Client: The target is the molybdopterin synthase sulfur carrier subunit from a Rhodospirillaceae bacterium.

Target sequence: MKIRIKLVAHAGKPVAGIGSDGEGELYVPDGATVGDVMARLDVARETLTMTLVNDEVVRPALHDAHVLAAGDLLTVFPPIEGG

Starting minibinder: GSNSLEKEDLIEYLERMARRVKKYPNSNDKKVVRVLRSAFRVIIRYMRGEVDVKDLRKALKDLKKLAKGHDHKGIDIVIALFELILKNQ

Predicted structure:
């Protein structure tokens, strides 16, 4: 399935399918969770990171339980201190 | 869950970010840190119903003006937060 990604303030790190503006699309297995995608994106899952699915906050403790659907938008805000 | 937990989780994130913003590179300019903390507080007040959308738009305009003169990751994050909130209003 295909999902949409927005990595806020993601300056220039090359990630397959995601442009230098932090936006793009990923192909993930059906049944993939937020936790699965965060691990694939190599984004730290610290308590200071804010993650949203379709503009709704998903707490870090719930990342591995939140199953994504095709066309979902995953938005990731990094901690200000860099992770 | 799209409702009450999101509001309190967002406020917690904003309070932590306001406290830690000075730890980013280019935080030597005290005006930048002060403006960023003020912007986080305006968002928190809006989430609590203490100010309205006009206050958000004014704070965003002021922050975008500051952004022209500074390279601070906190500015980009706060602008994205303002735009996210205004999109979903």
């Amino acid at each position: 399935m295909k999902i949409r990604i927005k990595l806020v303030a993601h300056a220039g790190k090359p990630v397959a399918g995601i442009g230098s503006d932090g936006e793009g699309e990923l192909y993930v297995p059906d049944g993939a969770t937020v936790g699965d995608v965060m691990a694939r994106l190599d984004v730290a899952r610290e308590t200071l990171t804010m993650t949203l699915v379709n503009d709704e906050v998903v707490r870090p403790a719930l990342h591995d339980a939140h199953v994504l659907a095709a066309g979902d938008l995953l938005t990731v805000f990094p901690p200000i201190e860099g992770g | 869950g799209s409702n009450s937990l999101e509001k309190e989780d967002l406020i917690e994130y904003l309070e932590r970010m306001a406290r830690r913003v000075k730890k980013y590179p280019n935080s030597n300019d005290k005006k930048v840190v002060r403006v960023l903390r003020s912007a986080f507080r305006v968002i928190i007040r809006y989430m609590r119903g203490e100010v309205d959308v006009k206050d958000l738009r004014k704070a965003l305009k002021d922050l975008k003006k500051l952004a022209k003169g500074h390279d601070h990751k906190g500015i980009d994050i706060v602008i994205a937060l303002f735009e996210l909130i205004l999109k979903n209003q």

Consultant: All structures and binding effects here are model predictions, so experiments might show something different.

Client: Is Y13N in the binder likely to strengthen binding?

Consultant: No, it is predicted to weaken it greatly. In the parent, meaning the best design so far, Y13 on helix 1 lies against target L48, T49 and M50 and hydrogen-bonds to the backbone of target P78. With asparagine, the binder has no reliable placement, perhaps because such a short polar group cannot cover that surface.

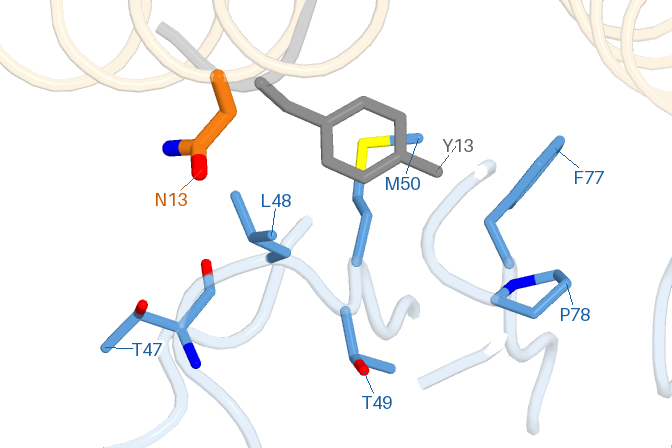
Y13N is overlaid on the parent's pose near target L48, M50 and P78, with the old side chain gray, the new one orange and target residues blue. Each close-up shows one of several predicted models, with close polar atoms joined by dashes; only those that persist from model to model count as bonds in the text.

Client: Is the A80L variant an upgrade or a downgrade?

Consultant: A large predicted downgrade. A80, on helix 4, nestles against target V8 and F77, and with leucine the binding arrangement becomes uncertain. There may be room only for a small side chain.

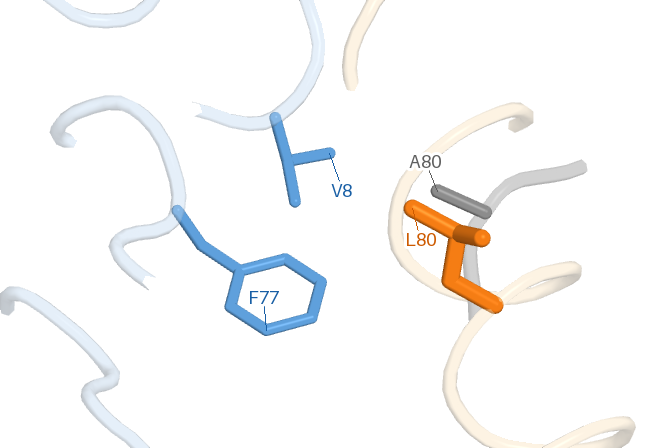
A80L is shown beside target V8 and F77.

Client: Does Y13F cost us anything in binding?

Consultant: Yes, predicted binding drops. The ring still meets target T49 and M50, but contact with L48 goes, and without the hydroxyl there is no hydrogen bond to P78. That suggests tyrosine's polar tip matters here.

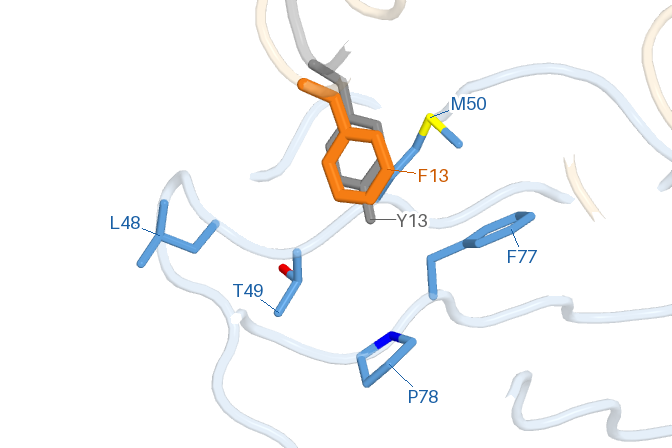
Y13F is shown with target L48, T49, M50 and P78.

Client: Are K73P and D76Y together likely to strengthen binding?

Consultant: No, they are expected to weaken it. On helix 4 of the parent, K73 rests against target A9 and P78, while D76 only grazes target V8 and A9. The variant cannot be placed with confidence. Proline may disturb the helix, or tyrosine may crowd the interface, but their effects cannot be separated.

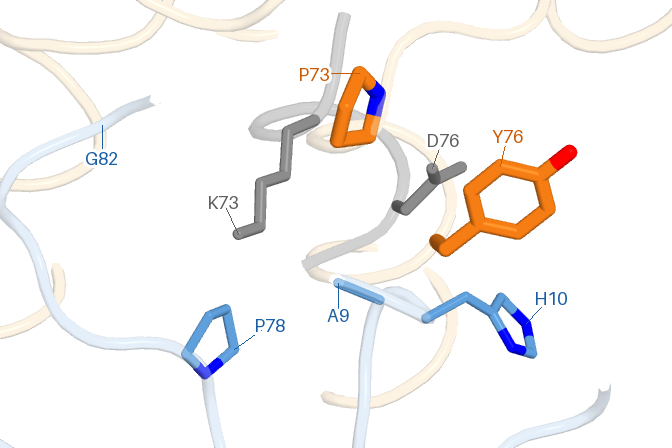
K73P and D76Y appear near target A9, H10 and P78.

Client: For binding, is Y13I an upgrade or a downgrade?

Consultant: A downgrade in the predictions, with no dependable bound arrangement. Isoleucine is hydrophobic, but lacks the ring that covers target M50 and the hydroxyl that reaches target P78. Being greasy seems insufficient here, and the starting design remains the parent.

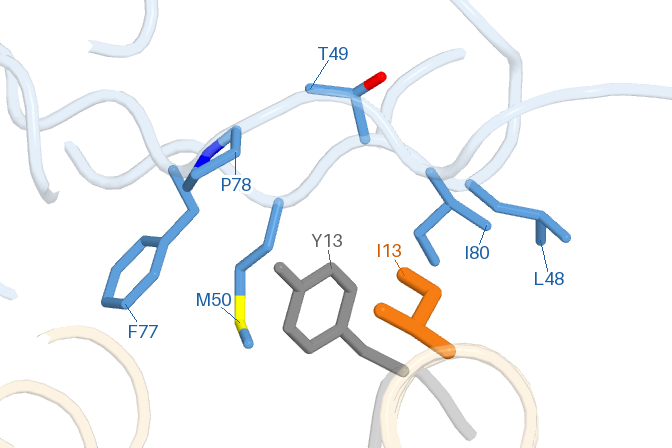
Y13I is shown among target L48, M50, F77 and P78.

Client: Do D9K, L81V and L84V cost us anything?

Consultant: No real cost; predicted binding holds, but with no gain the parent stays. On helix 1, D9 touches target V57 and forms a salt bridge with R59, whereas lysine meets target P60 instead. On helix 4, V81 keeps leucine's contact with target F77, and V84 stays on target D55 while trading F77 for L52. Binder Y24 also leaves target I80. The salt bridge looks dispensable, at least in this combination.

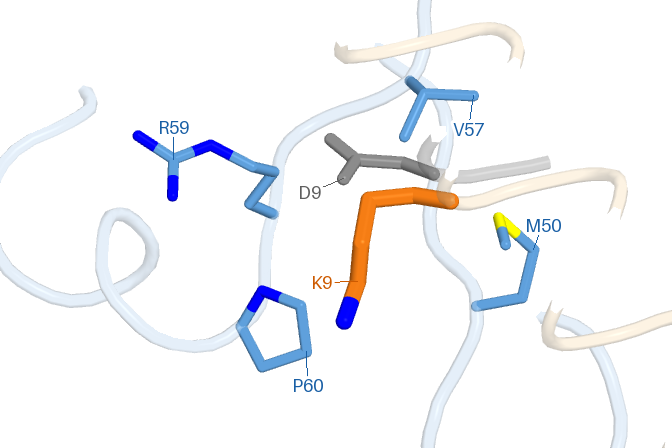
D9K is shown near target V57, R59 and P60.

Client: Is M17Q likely to strengthen binding?

Consultant: Yes, the predictions say so. M17 on helix 1 simply leans on target I80. Glutamine keeps that contact and adds hydrogen bonds to the backbones of target L48 and I80, though binder R16 slips off L48. An amide of similar reach probably suits the exposed backbone here. M17Q is carried forward.

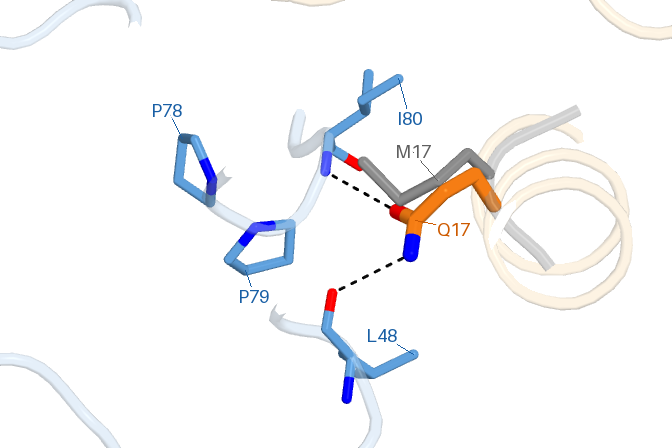
M17Q is shown with target L48, P79 and I80.

Client: Is the variant with E6S and K73Q an upgrade or a downgrade?

Consultant: A predicted upgrade. Position 6, on helix 1, has no lasting target contact in either parent or variant. Position 73 exchanges its contact with target A9 for hydrogen bonds to the backbones of target P79 and E81, and also rests on E81. Binder D9 now lies against target R59, and binder Q17 against target P79. The new hydrogen bonds are a plausible cause, though neither edit is tested alone. Both join the parent.

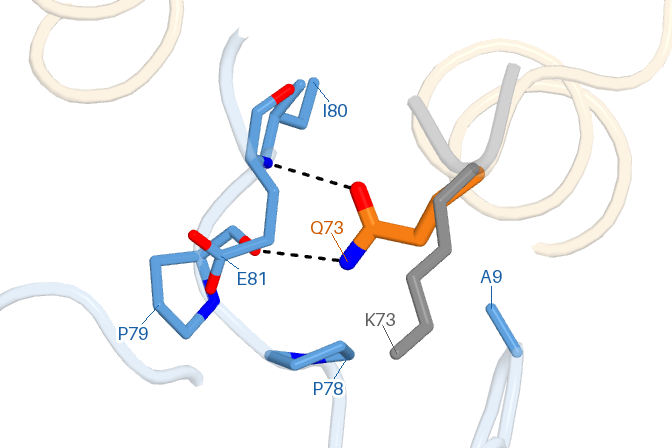
K73Q is shown with target A9, P79 and E81.

Client: Do S2T, D9T and R16Y cost us any binding?

Consultant: Yes, the predicted loss is large. Loop position 2 has no steady contact either way. T9 keeps target V57 but gives up R59 and its salt bridge, and binder E12 pairs with R59 instead. On helix 1, R16's hydrogen bond to the target T47 backbone gives way to tyrosine lying on target L48. Binder R20, V21 and A80 also lose target P79, I80 and V8, respectively, so the damage may be spread across the interface.

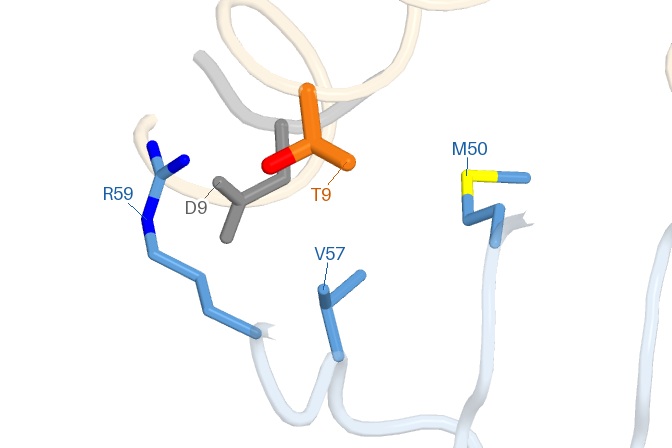
D9T is shown beside target M50, V57 and R59.

Client: Are N3D, Y13Q and L81Q likely to strengthen binding?

Consultant: No, computed binding is far weaker, and no convincing pose emerges. In the parent, loop residue N3 has no steady partner, but Y13 and L81 both press on target F77, and Y13 also engages target T49, M50 and P78. Polar amides probably serve this hydrophobic patch poorly, although no single edit can be blamed.

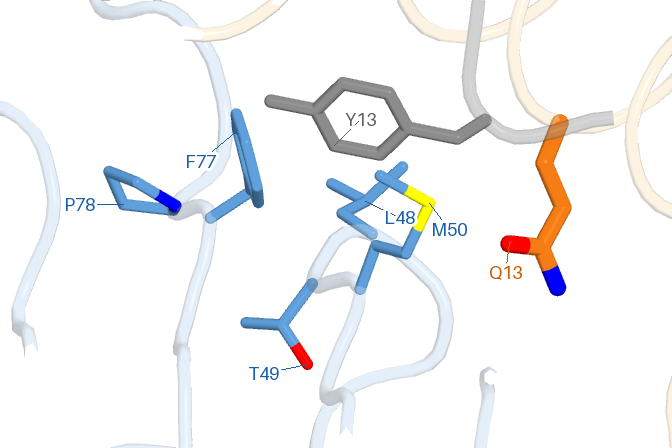
Y13Q is overlaid on the parent's pose near target M50, F77 and P78.

Client: Is G74F an upgrade or a downgrade?

Consultant: A steep downgrade, as modelled. G74 on helix 4 just brushes target I80. Phenylalanine makes fuller contact with I80 and E81, but binder Q17 and R20 lose their packing against target P79, and binder V21 loses I80. The ring may wedge this target loop away from helix 1.

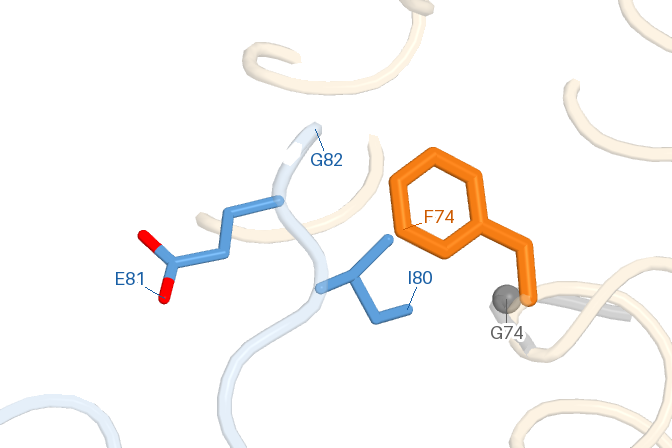
G74F is shown against target I80, E81 and G82.

Client: Do L5R, R20Y and L36I cost us anything?

Consultant: Yes, binding is predicted to fall. On helix 1, L5 skims target L52 and D55, while arginine puts a positive charge near target R59. R20, on the same helix, touches target P79 and hydrogen-bonds to the I80 backbone; tyrosine lies on target L48 and G82 instead. I36 on helix 2 gains only a glancing contact with target I80. Binder S6 picks up a hydrogen bond to the target V57 backbone, but binder Y13 and Q17 lose packing against target F77 and I80, respectively. Repulsion and the lost R20 bond may both contribute.

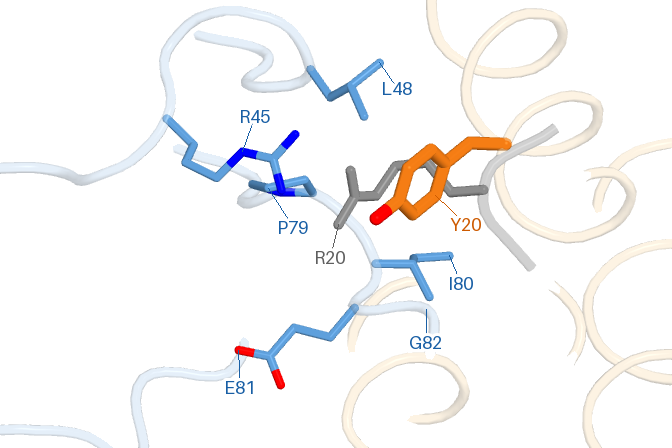
R20Y is shown with target L48, P79, I80 and G82.

Client: Are L5V, R16D and F40V likely to strengthen binding?

Consultant: No, they are predicted to weaken it sharply. Position 5 remains at the fringe. D16 touches target L48 but lacks arginine's bond to the T47 backbone. F40 on helix 2 sits against target I80, which valine hardly reaches. Binder Q73 switches its hydrogen bonding from target P79 and E81 to A9, and binder Y13 loses target F77. A looser hold around I80 could explain the result. The parent is unchanged.

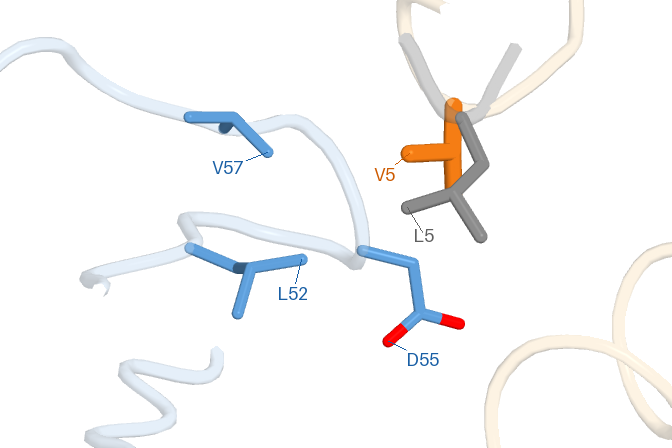
L5V is shown near target L52, D55 and V57.

Client: Is S2L an upgrade or a downgrade?

Consultant: A computed upgrade. Serine in this loop has no regular contact, and leucine only brushes target D55 and E56, which explains little. The benefit may be indirect, since binder S6 now rests on target V57 and hydrogen-bonds to its backbone. S2L is kept.

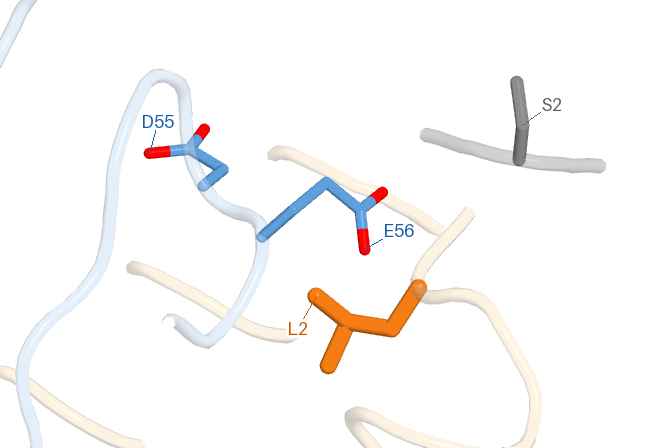
S2L is shown near target D55 and E56, with the old binder overlaid on the new pose.

Client: Do N3S, D9L and L10I cost us any binding?

Consultant: No, they are predicted to gain binding. S3 keeps the hydrogen bond N3 makes to target E56 and adds one through its own backbone. L9 gives up the salt bridge but still lies along target V57 and R59, whose hydrocarbon portions plausibly suit leucine. I10 on helix 1 meets target M50, as L10 does. Elsewhere, binder L84 gains target L52, binder Q17 loses target P79, and binder R20 approaches the like-charged target R45. The credit belongs to the set, which is carried forward.

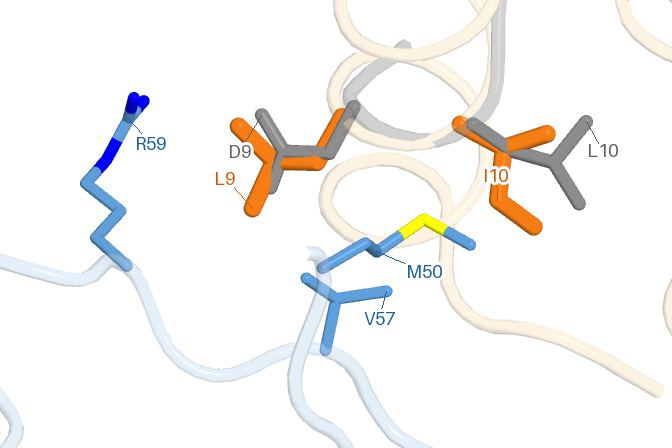
D9L and L10I are shown with target M50, V57 and R59.

Client: Is I10K likely to strengthen binding?

Consultant: No, it is expected to weaken it. Lysine keeps the contact with target M50, reaches V57 and hydrogen-bonds to the D55 backbone, and binder R20 is no longer close to target R45. However, binder S6 and L84 lose packing against target V57 and L52, respectively. Those losses, and perhaps the cost of a charge in hydrophobic surroundings, seem to outweigh the gains.

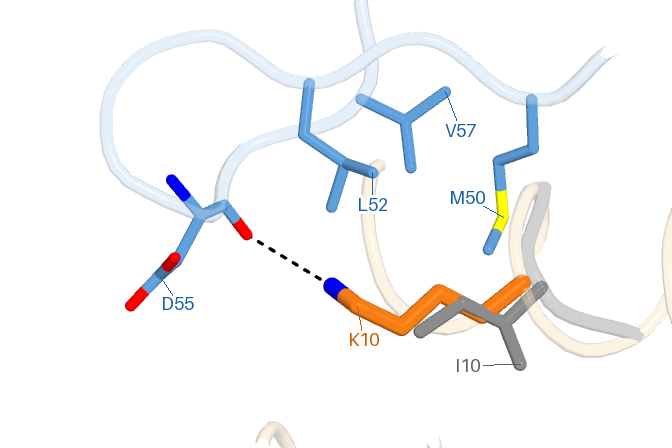
I10K is shown among target M50, L52, D55 and V57.

Client: Which design comes out best overall?

Consultant: The one carrying S2L, N3S, E6S, D9L, L10I, M17Q and K73Q. It is predicted to bind far better than the start, with a confidently modelled interface.

Final sequence: GLSSLSKELIIEYLERQARRVKKYPNSNDKKVVRVLRSAFRVIIRYMRGEVDVKDLRKALKDLKKLAKGHDHQGIDIVIALFELILKNQ

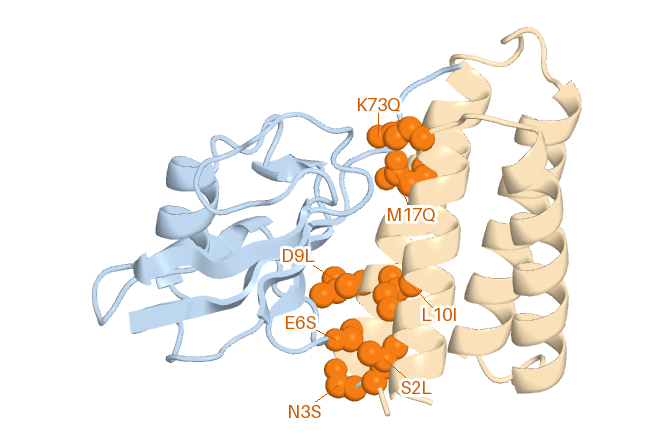
The final complex shows the target in pale blue and the binder in pale orange, with side chains that differ from the start as orange spheres.

Client: What does this target want from a binder?

Consultant: The predictions favor a closely fitted hydrophobic center. Binder Y13 covers target M50 and F77 while bonding to the P78 backbone, and every replacement tried fares worse. Around it sit a small A80 and aliphatic side chains at binder positions 9, 10, 77, 81 and 84, with aromatic F40 against target I80.

They also favor hydrogen-bond donors facing the target backbone from P79 to E81: binder Q17, whose benefit is seen in isolation, along with R20 and Q73. At the rim, binder S3 and S6 hydrogen-bond to target E56, binder K87 and N88 engage target D55, and binder R20 forms a salt bridge with target E81. Leucine is preferred to serine at binder position 2.

The predictions argue against bulk at binder positions 74 and 80 and lysine at 10. Proline at 73, a smaller residue at 40, and replacing R16 or R20 also look risky, though those edits appear only in combinations.